Side-chain replacements in a nanobody against a DUF3908 protein

The target was a DUF3908 family protein from Priestia megaterium. Its site combined helices, loops and a little strand, with aromatic and aliphatic side chains lying among charged ones. Every structure and outcome here reflects a computed view of the interface, and none was measured in a laboratory.

Target sequence: MAYTFGEFKEEVKNRNFFGRQKYVSIVEDIQKLYDESTIKFFYPKNLTNDKEKELYIFFQDGYLLIQVDGQPQNKYQHYYCKPVSKTLVTSEYGVEELKVEFNNSQTLIFNDLADSNSEWRAEYTDYIKELYKII

Starting nanobody sequence: QVQLVESGGGLVQPGGSLRLSCVASGFTFRLYKMNWFRQAPGKEREFVAGVNFSGGITYYADSVKGRFTVSRDDAKNTVYLQMNSLKPEDTGVYYCKRSGIIPEFDLWGQGTQVTVSS

The predicted pose of the binder on its target:
């Protein structure tokens, strides 16, 4: 079962933590700008590692990329596009990587370890498998 | 009071078994991944096993696969680690950790000692 935007929202709003305000702002912006019922999938890159944080939200008409920057702005880019190919790499331990090519020349790569860390790798394997099913 | 309390550690011979428990209080237990880490003297804490917040998906370090089983009981706010076929290299302090996908949500228990002596 994949981690959802609803679960992300619950964690962000229900706990006081350092740096919380930027994630609260993102949740509130999504609630103002989008109908949450139209969200098909939520994939957070790099929340568990030190790389730049990127939140992907998939809709029927494409995807939204949110680049989480603590100062002073977050960047929201909605791509209107359709998948033209998807490639899955697996091992005996499960799904490791998904590559999606879109008709707008964008390419997205989702990788279980690179997008997370050793602690969260297995959850990301499941997230990638679920994304493959719906994209 | 938000806390995690581990129990069930002890001294055991190689090939033996132990069952660790971690009881959580003061937060909504079902919303968090629960993990076991261990630390041998002079070494860094290392991931051992985890169970996600939906309770059905488990994760293991390669060194313990097939020997250890992690589980959770959300009604009892408890996560368990069943350790079988124990080896001297499994010796260390075992810590329960509550993990959110956002690291600031992390919480550690006090640890319980496991000693596997030949």

In the binder's third recognition loop, CDR3, Ile101 lay against target Tyr3, Leu47, Trp120, Tyr124 and Tyr127, while binder Ile102, Glu104 and Phe105 covered the surface around target Phe8, Phe17 and Tyr23. From CDR1, Lys33 formed a salt bridge with target Glu123. Residues are numbered sequentially along each chain, without an antibody scheme.

Trial 1. Phe27→Tyr was evaluated for its effect on binding, and the prediction was neutral. This CDR1 ring only grazed target Arg15 before the replacement and target Glu11 after it, so the added hydroxyl apparently had little to engage. The starting design remained the running best.

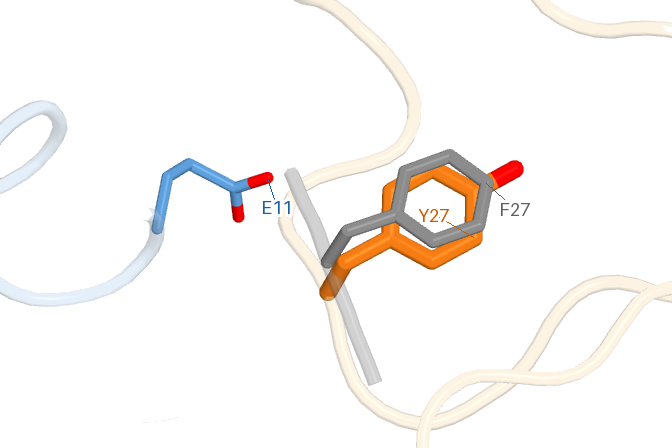
Phe27→Tyr beside target Glu11, with the old side chain in gray, the new one in orange and the target in blue. Throughout, dashed lines are the polar contacts of just the one model drawn; the text counts only contacts that most of the models share.

Trial 2. The binder with Ile101→Asp and Glu104→Lys was predicted to fall far short of the running best. Ile101 had occupied the hydrophobic cluster around target Trp120, and Glu104 had rested on target Phe17; the variant could not be placed reliably. Burying a carboxylate among nonpolar groups is costly, although the charge reversal at 104 may also have contributed. Neither replacement was kept.

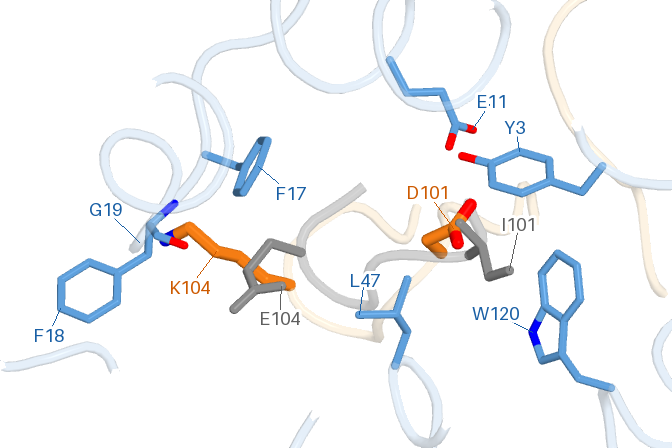
Ile101→Asp and Glu104→Lys laid onto the earlier pose, near target Tyr3, Phe17, Leu47 and Trp120.

Trial 3. Introducing Lys33→Trp, Ile57→Tyr and Glu104→Met brought a steep decline in predicted binding, and all were discarded. Besides its salt bridge, Lys33 had touched target Trp120 and hydrogen-bonded to the backbone of target Glu119, whereas Ile57 in CDR2 had no lasting partner. No dependable complex emerged. Losing the charge pair was a plausible cause, inseparable from the other changes.

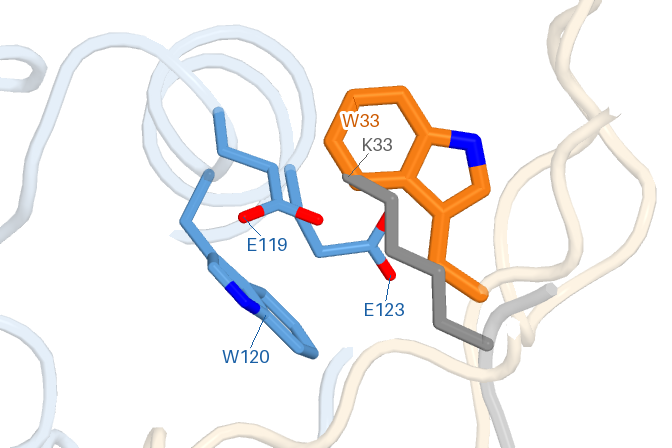
Lys33→Trp with target Glu119, Trp120 and Glu123.

Trial 4. With Gly55→Arg, Ile102→Phe and Glu104→Asp, the nanobody was expected to bind better, and it became the running best. Phe102 kept the isoleucine's contacts with target Phe8, Tyr23 and Leu47 and added Phe17, as might suit a larger ring among aromatics. The shorter Asp104 stayed on target Phe17 and gained a hydrogen bond to the Phe18 backbone. In CDR2, Arg55 reached target Asp126, albeit near the target's like-charged Lys129, where glycine had made no steady contact; binder Asn52 also met target Glu123. No single replacement could be credited.

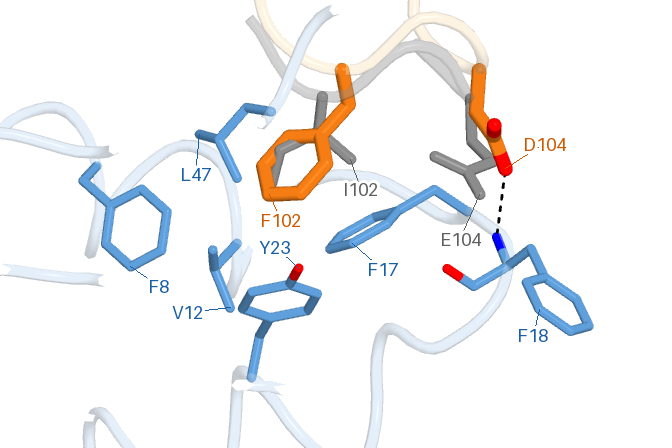
Ile102→Phe and Glu104→Asp with target Phe8, Phe17, Phe18, Tyr23 and Leu47.

Trial 5. The computed verdict on Ile101→Leu was essentially unchanged binding. Both isomers lay against target Tyr3, Leu47 and Trp120, which suggested that, at equal size and hydrophobicity, the branch point mattered little here. Isoleucine was retained.

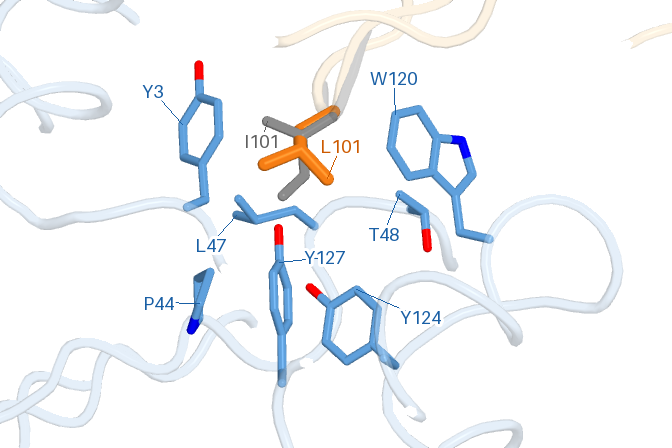
Ile101→Leu among target Tyr3, Leu47, Trp120, Tyr124 and Tyr127.

Trial 6. Set against the running best, Tyr32→Phe with Ile101→Leu was predicted to be far worse. Tyr32 in CDR1 had hydrogen-bonded to target Glu11 and Arg15, which a phenylalanine side chain cannot do. Since leucine alone had been tolerated, suspicion fell on the missing hydroxyl or on the combination, but there was no trustworthy pose to examine. The pair was dropped.

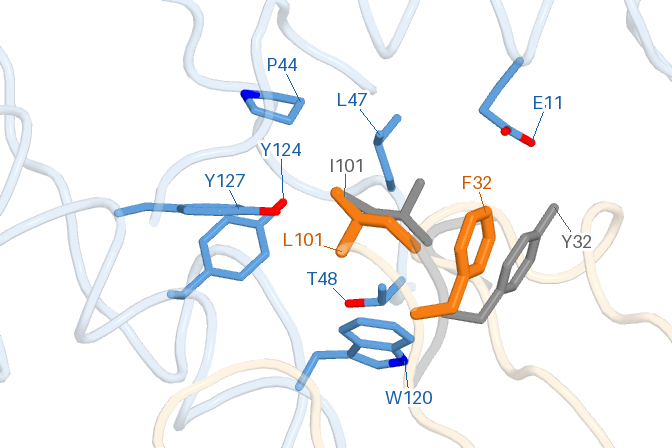
Tyr32→Phe and Ile101→Leu with target Glu11, Leu47, Trp120 and Tyr124.

Trial 7. Lys33→Tyr and Ser54→Met were evaluated together, and the prediction was unfavorable. Tyr33 still touched target Trp120 and Glu123 but lacked the lysine's salt bridge and backbone hydrogen bond. Position 54 in CDR2 went from brushing target Met1 and Asp126 to lying on Glu7. The binder shifted, and its Arg30 and Leu31 lost hold of that glutamate. New contacts elsewhere apparently did not repay the lost charge pairs, and neither replacement was kept.

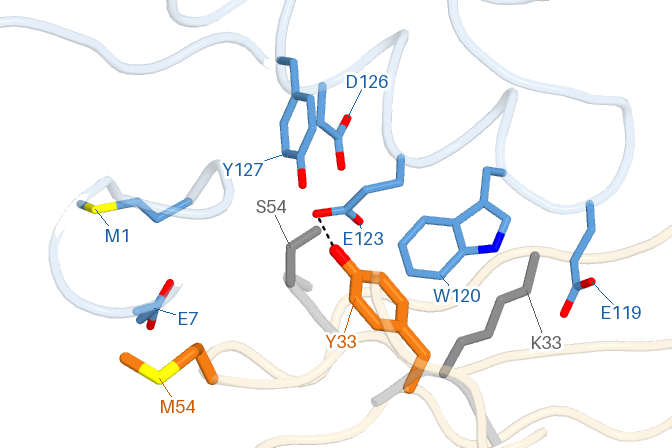
Lys33→Tyr and Ser54→Met with target Glu7, Glu119, Trp120 and Glu123.

Trial 8. The binder with Lys33→Arg and Tyr59→Ile underperformed the running best in the prediction and was set aside. Arg33 preserved the salt bridge and backbone hydrogen bond but no longer fitted closely against target Trp120 and Glu123. In CDR2, Ile59 gave up the tyrosine's contact with target Ala122. Either loss of packing could have been responsible.

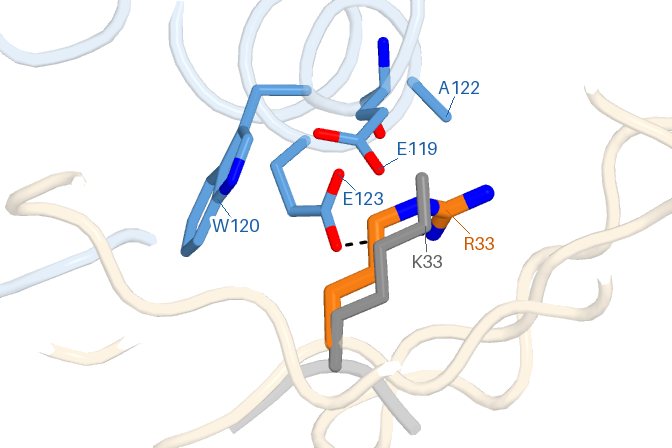
Lys33→Arg with target Glu119, Trp120, Ala122 and Glu123.

Trial 9. Introducing Tyr32→Phe alone produced a decline in modelled binding. The ring stayed against target Glu11, but the hydrogen bonds to Glu11 and Arg15 vanished, and binder Arg55 left target Asp126. In this pose, a ring beside those charges seemed to need its hydroxyl, and tyrosine was retained. The decline was milder than in trial 6, hinting that leucine had added a cost there.

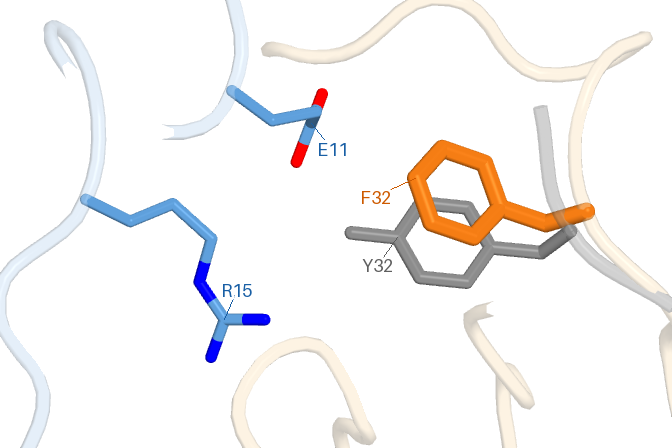
Tyr32→Phe with target Glu11 and Arg15.

Trial 10. With Gly100→Arg, Ile101→Ala and Phe105→Ala in CDR3, the nanobody was expected to be a poorer binder than the running best. Where glycine had skimmed target Trp120, Arg100 paired with target Glu11 and bonded to the Asn16 backbone, though close to the positive Arg15. Ala101 kept only target Tyr3, Ala105 abandoned target Glu11, Arg15 and Phe17, and the pose moved. The new polar contacts probably could not offset the lost hydrophobic bulk. None was carried forward.

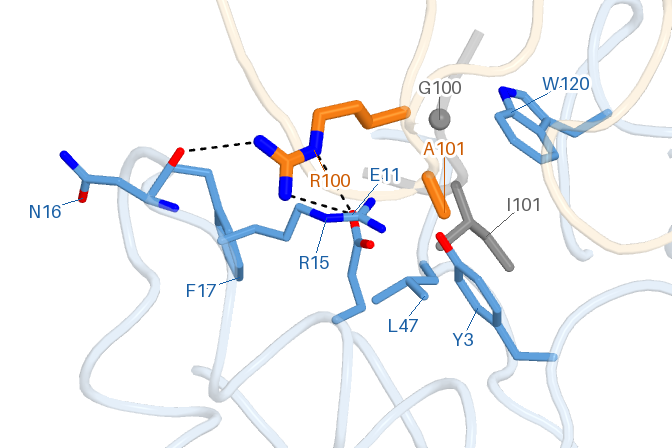
Gly100→Arg and Ile101→Ala with target Tyr3, Glu11, Arg15, Asn16 and Trp120.

Trial 11. The verdict on Lys97→Val with Asp104→Met was greatly reduced predicted binding, and the running best stood. In CDR3, Lys97 had formed a salt bridge with target Glu119, and Asp104 had bonded to the target's Phe18 backbone. The variant found no convincing placement, perhaps because the nonpolar side chains could reproduce neither link.

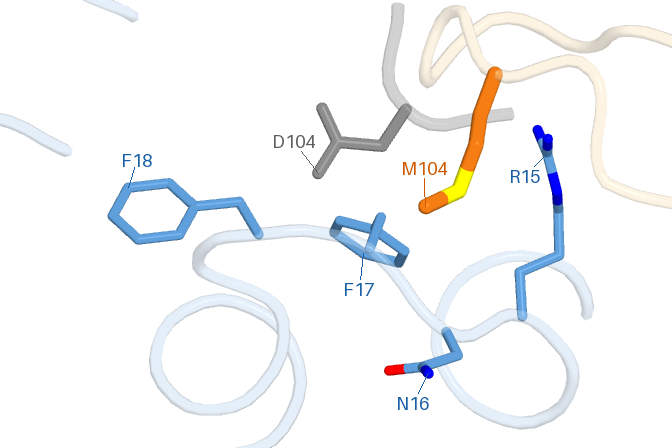
Asp104→Met with target Arg15, Asn16, Phe17 and Phe18.

Trial 12. Compared with the running best, Asn35→Gln, Ser54→Gly and Phe102→Ser were computed to bind worse and were rejected. Binder positions 35 and 54 made only glancing contacts before and after. Ser102, however, kept just a trace of contact with target Leu47 and none with Phe8, Phe17 or Tyr23. Removal of the ring was the likeliest cause, although contacts also changed elsewhere.

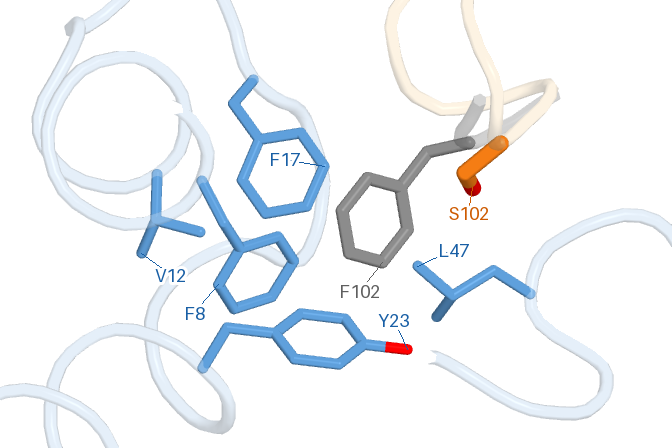
Phe102→Ser with target Phe8, Val12, Phe17, Tyr23 and Leu47.

Trial 13. Phe29→Tyr and Tyr32→Pro were evaluated together in CDR1, and the prediction was favorable, giving a new running best. Phe29 had lacked a steady partner, whereas Tyr29 lay along the target helix at Glu7, Glu10 and Glu11. Pro32 surrendered the bonds to target Glu11 and Arg15, but the binder repositioned, and its Gln1 and Val2 formed hydrogen bonds with target Arg15 and Asn14, respectively. Tyr32 thus appeared dispensable once other residues engaged this surface, though neither replacement was tested alone.

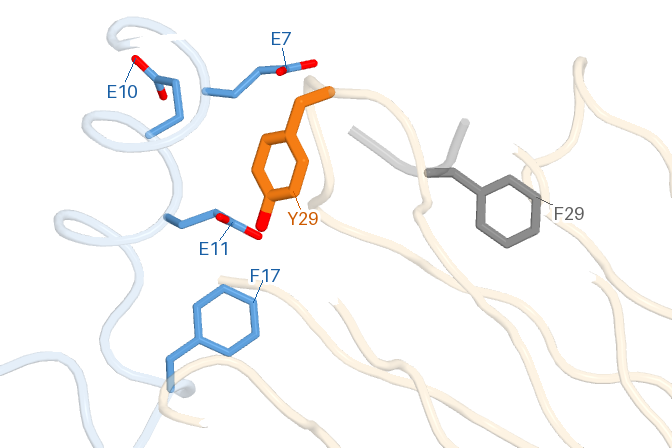
Phe29→Tyr, with the old binder laid onto the new pose, near target Glu7, Glu10, Glu11 and Phe17.

Trial 14. The binder with Ile101→Ala and Phe105→Met was predicted to trail the running best by a wide margin and was discarded. Ala101 touched target Tyr3 and Glu11 but lost Pro44, Leu47, Trp120, Tyr124 and Tyr127. Met105 held target Glu11 and Phe17 and added Arg15, yet lost Phe8, Val12, Arg20 and Tyr23. The pose shifted, undoing the binder's N-terminal hydrogen bonds. A methyl group and a flexible chain presumably filled the site less well.

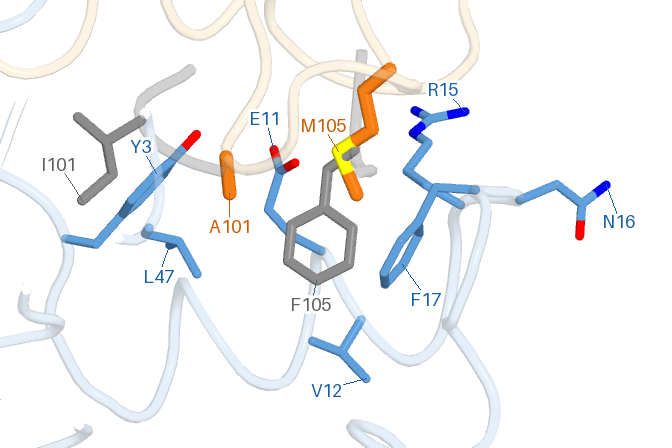
Ile101→Ala and Phe105→Met with target Tyr3, Glu11, Arg15, Phe17 and Leu47.

Trial 15. Introducing Leu31→Pro improved predicted binding, and it was kept. Neither side chain made steady contact with the target, but binder Tyr29 now reached target Tyr3, and binder Pro32 met target Trp120. Because proline restricts the backbone, the benefit may have come indirectly through the shape of CDR1.

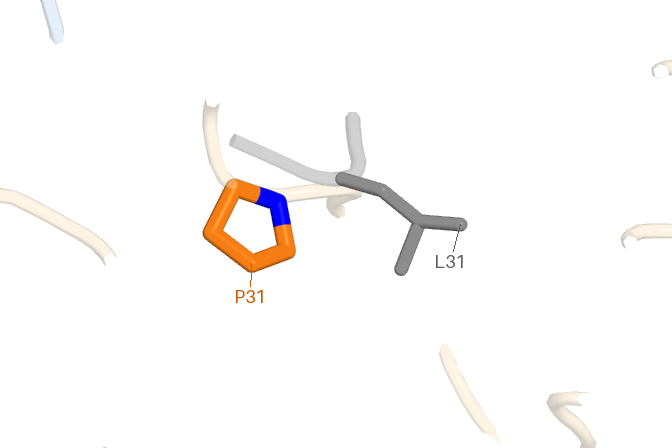
Leu31→Pro, with no target residue near enough to be drawn.

The best design overall carried Phe29→Tyr, Leu31→Pro, Tyr32→Pro, Gly55→Arg, Ile102→Phe and Glu104→Asp. Its interface was modelled with confidence, and it was predicted to bind far better than the start.

Final sequence: QVQLVESGGGLVQPGGSLRLSCVASGFTYRPPKMNWFRQAPGKEREFVAGVNFSRGITYYADSVKGRFTVSRDDAKNTVYLQMNSLKPEDTGVYYCKRSGIFPDFDLWGQGTQVTVSS

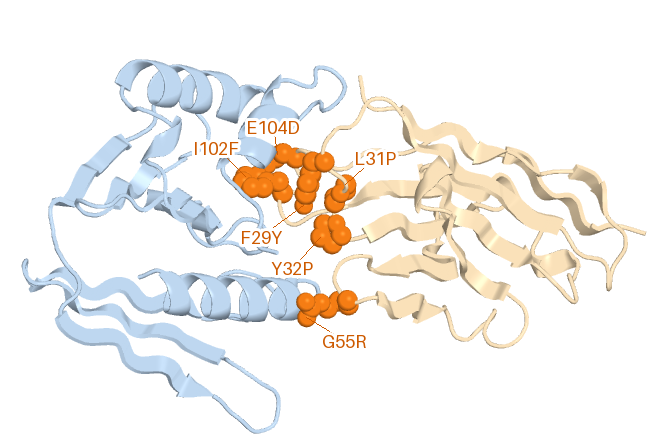
The final complex, with the target pale blue, the binder pale orange and the replaced side chains as orange spheres.

The predictions favored a hydrophobic core in CDR3: a full-sized aliphatic residue at 101 against target Tyr3, Leu47 and Trp120, and phenylalanines at 102 and 105 around target Phe8 and Tyr23. Beside that core they favored Asp104, which finally paired with target Lys22 and hydrogen-bonded to Tyr23, and binder Lys33, which ended against target Trp120 and Glu119. Elsewhere in CDR1 they preferred Tyr29 along the target's acidic helix, together with prolines at 31 and 32. They disfavored small or charged residues in the core, methionine or lysine at 104, aromatic residues at 33, and phenylalanine in place of Tyr32. Most of these preferences were inferred from combined replacements; only the gain from Pro31, the cost of Phe32 and the tolerance of Leu101 were seen in isolation.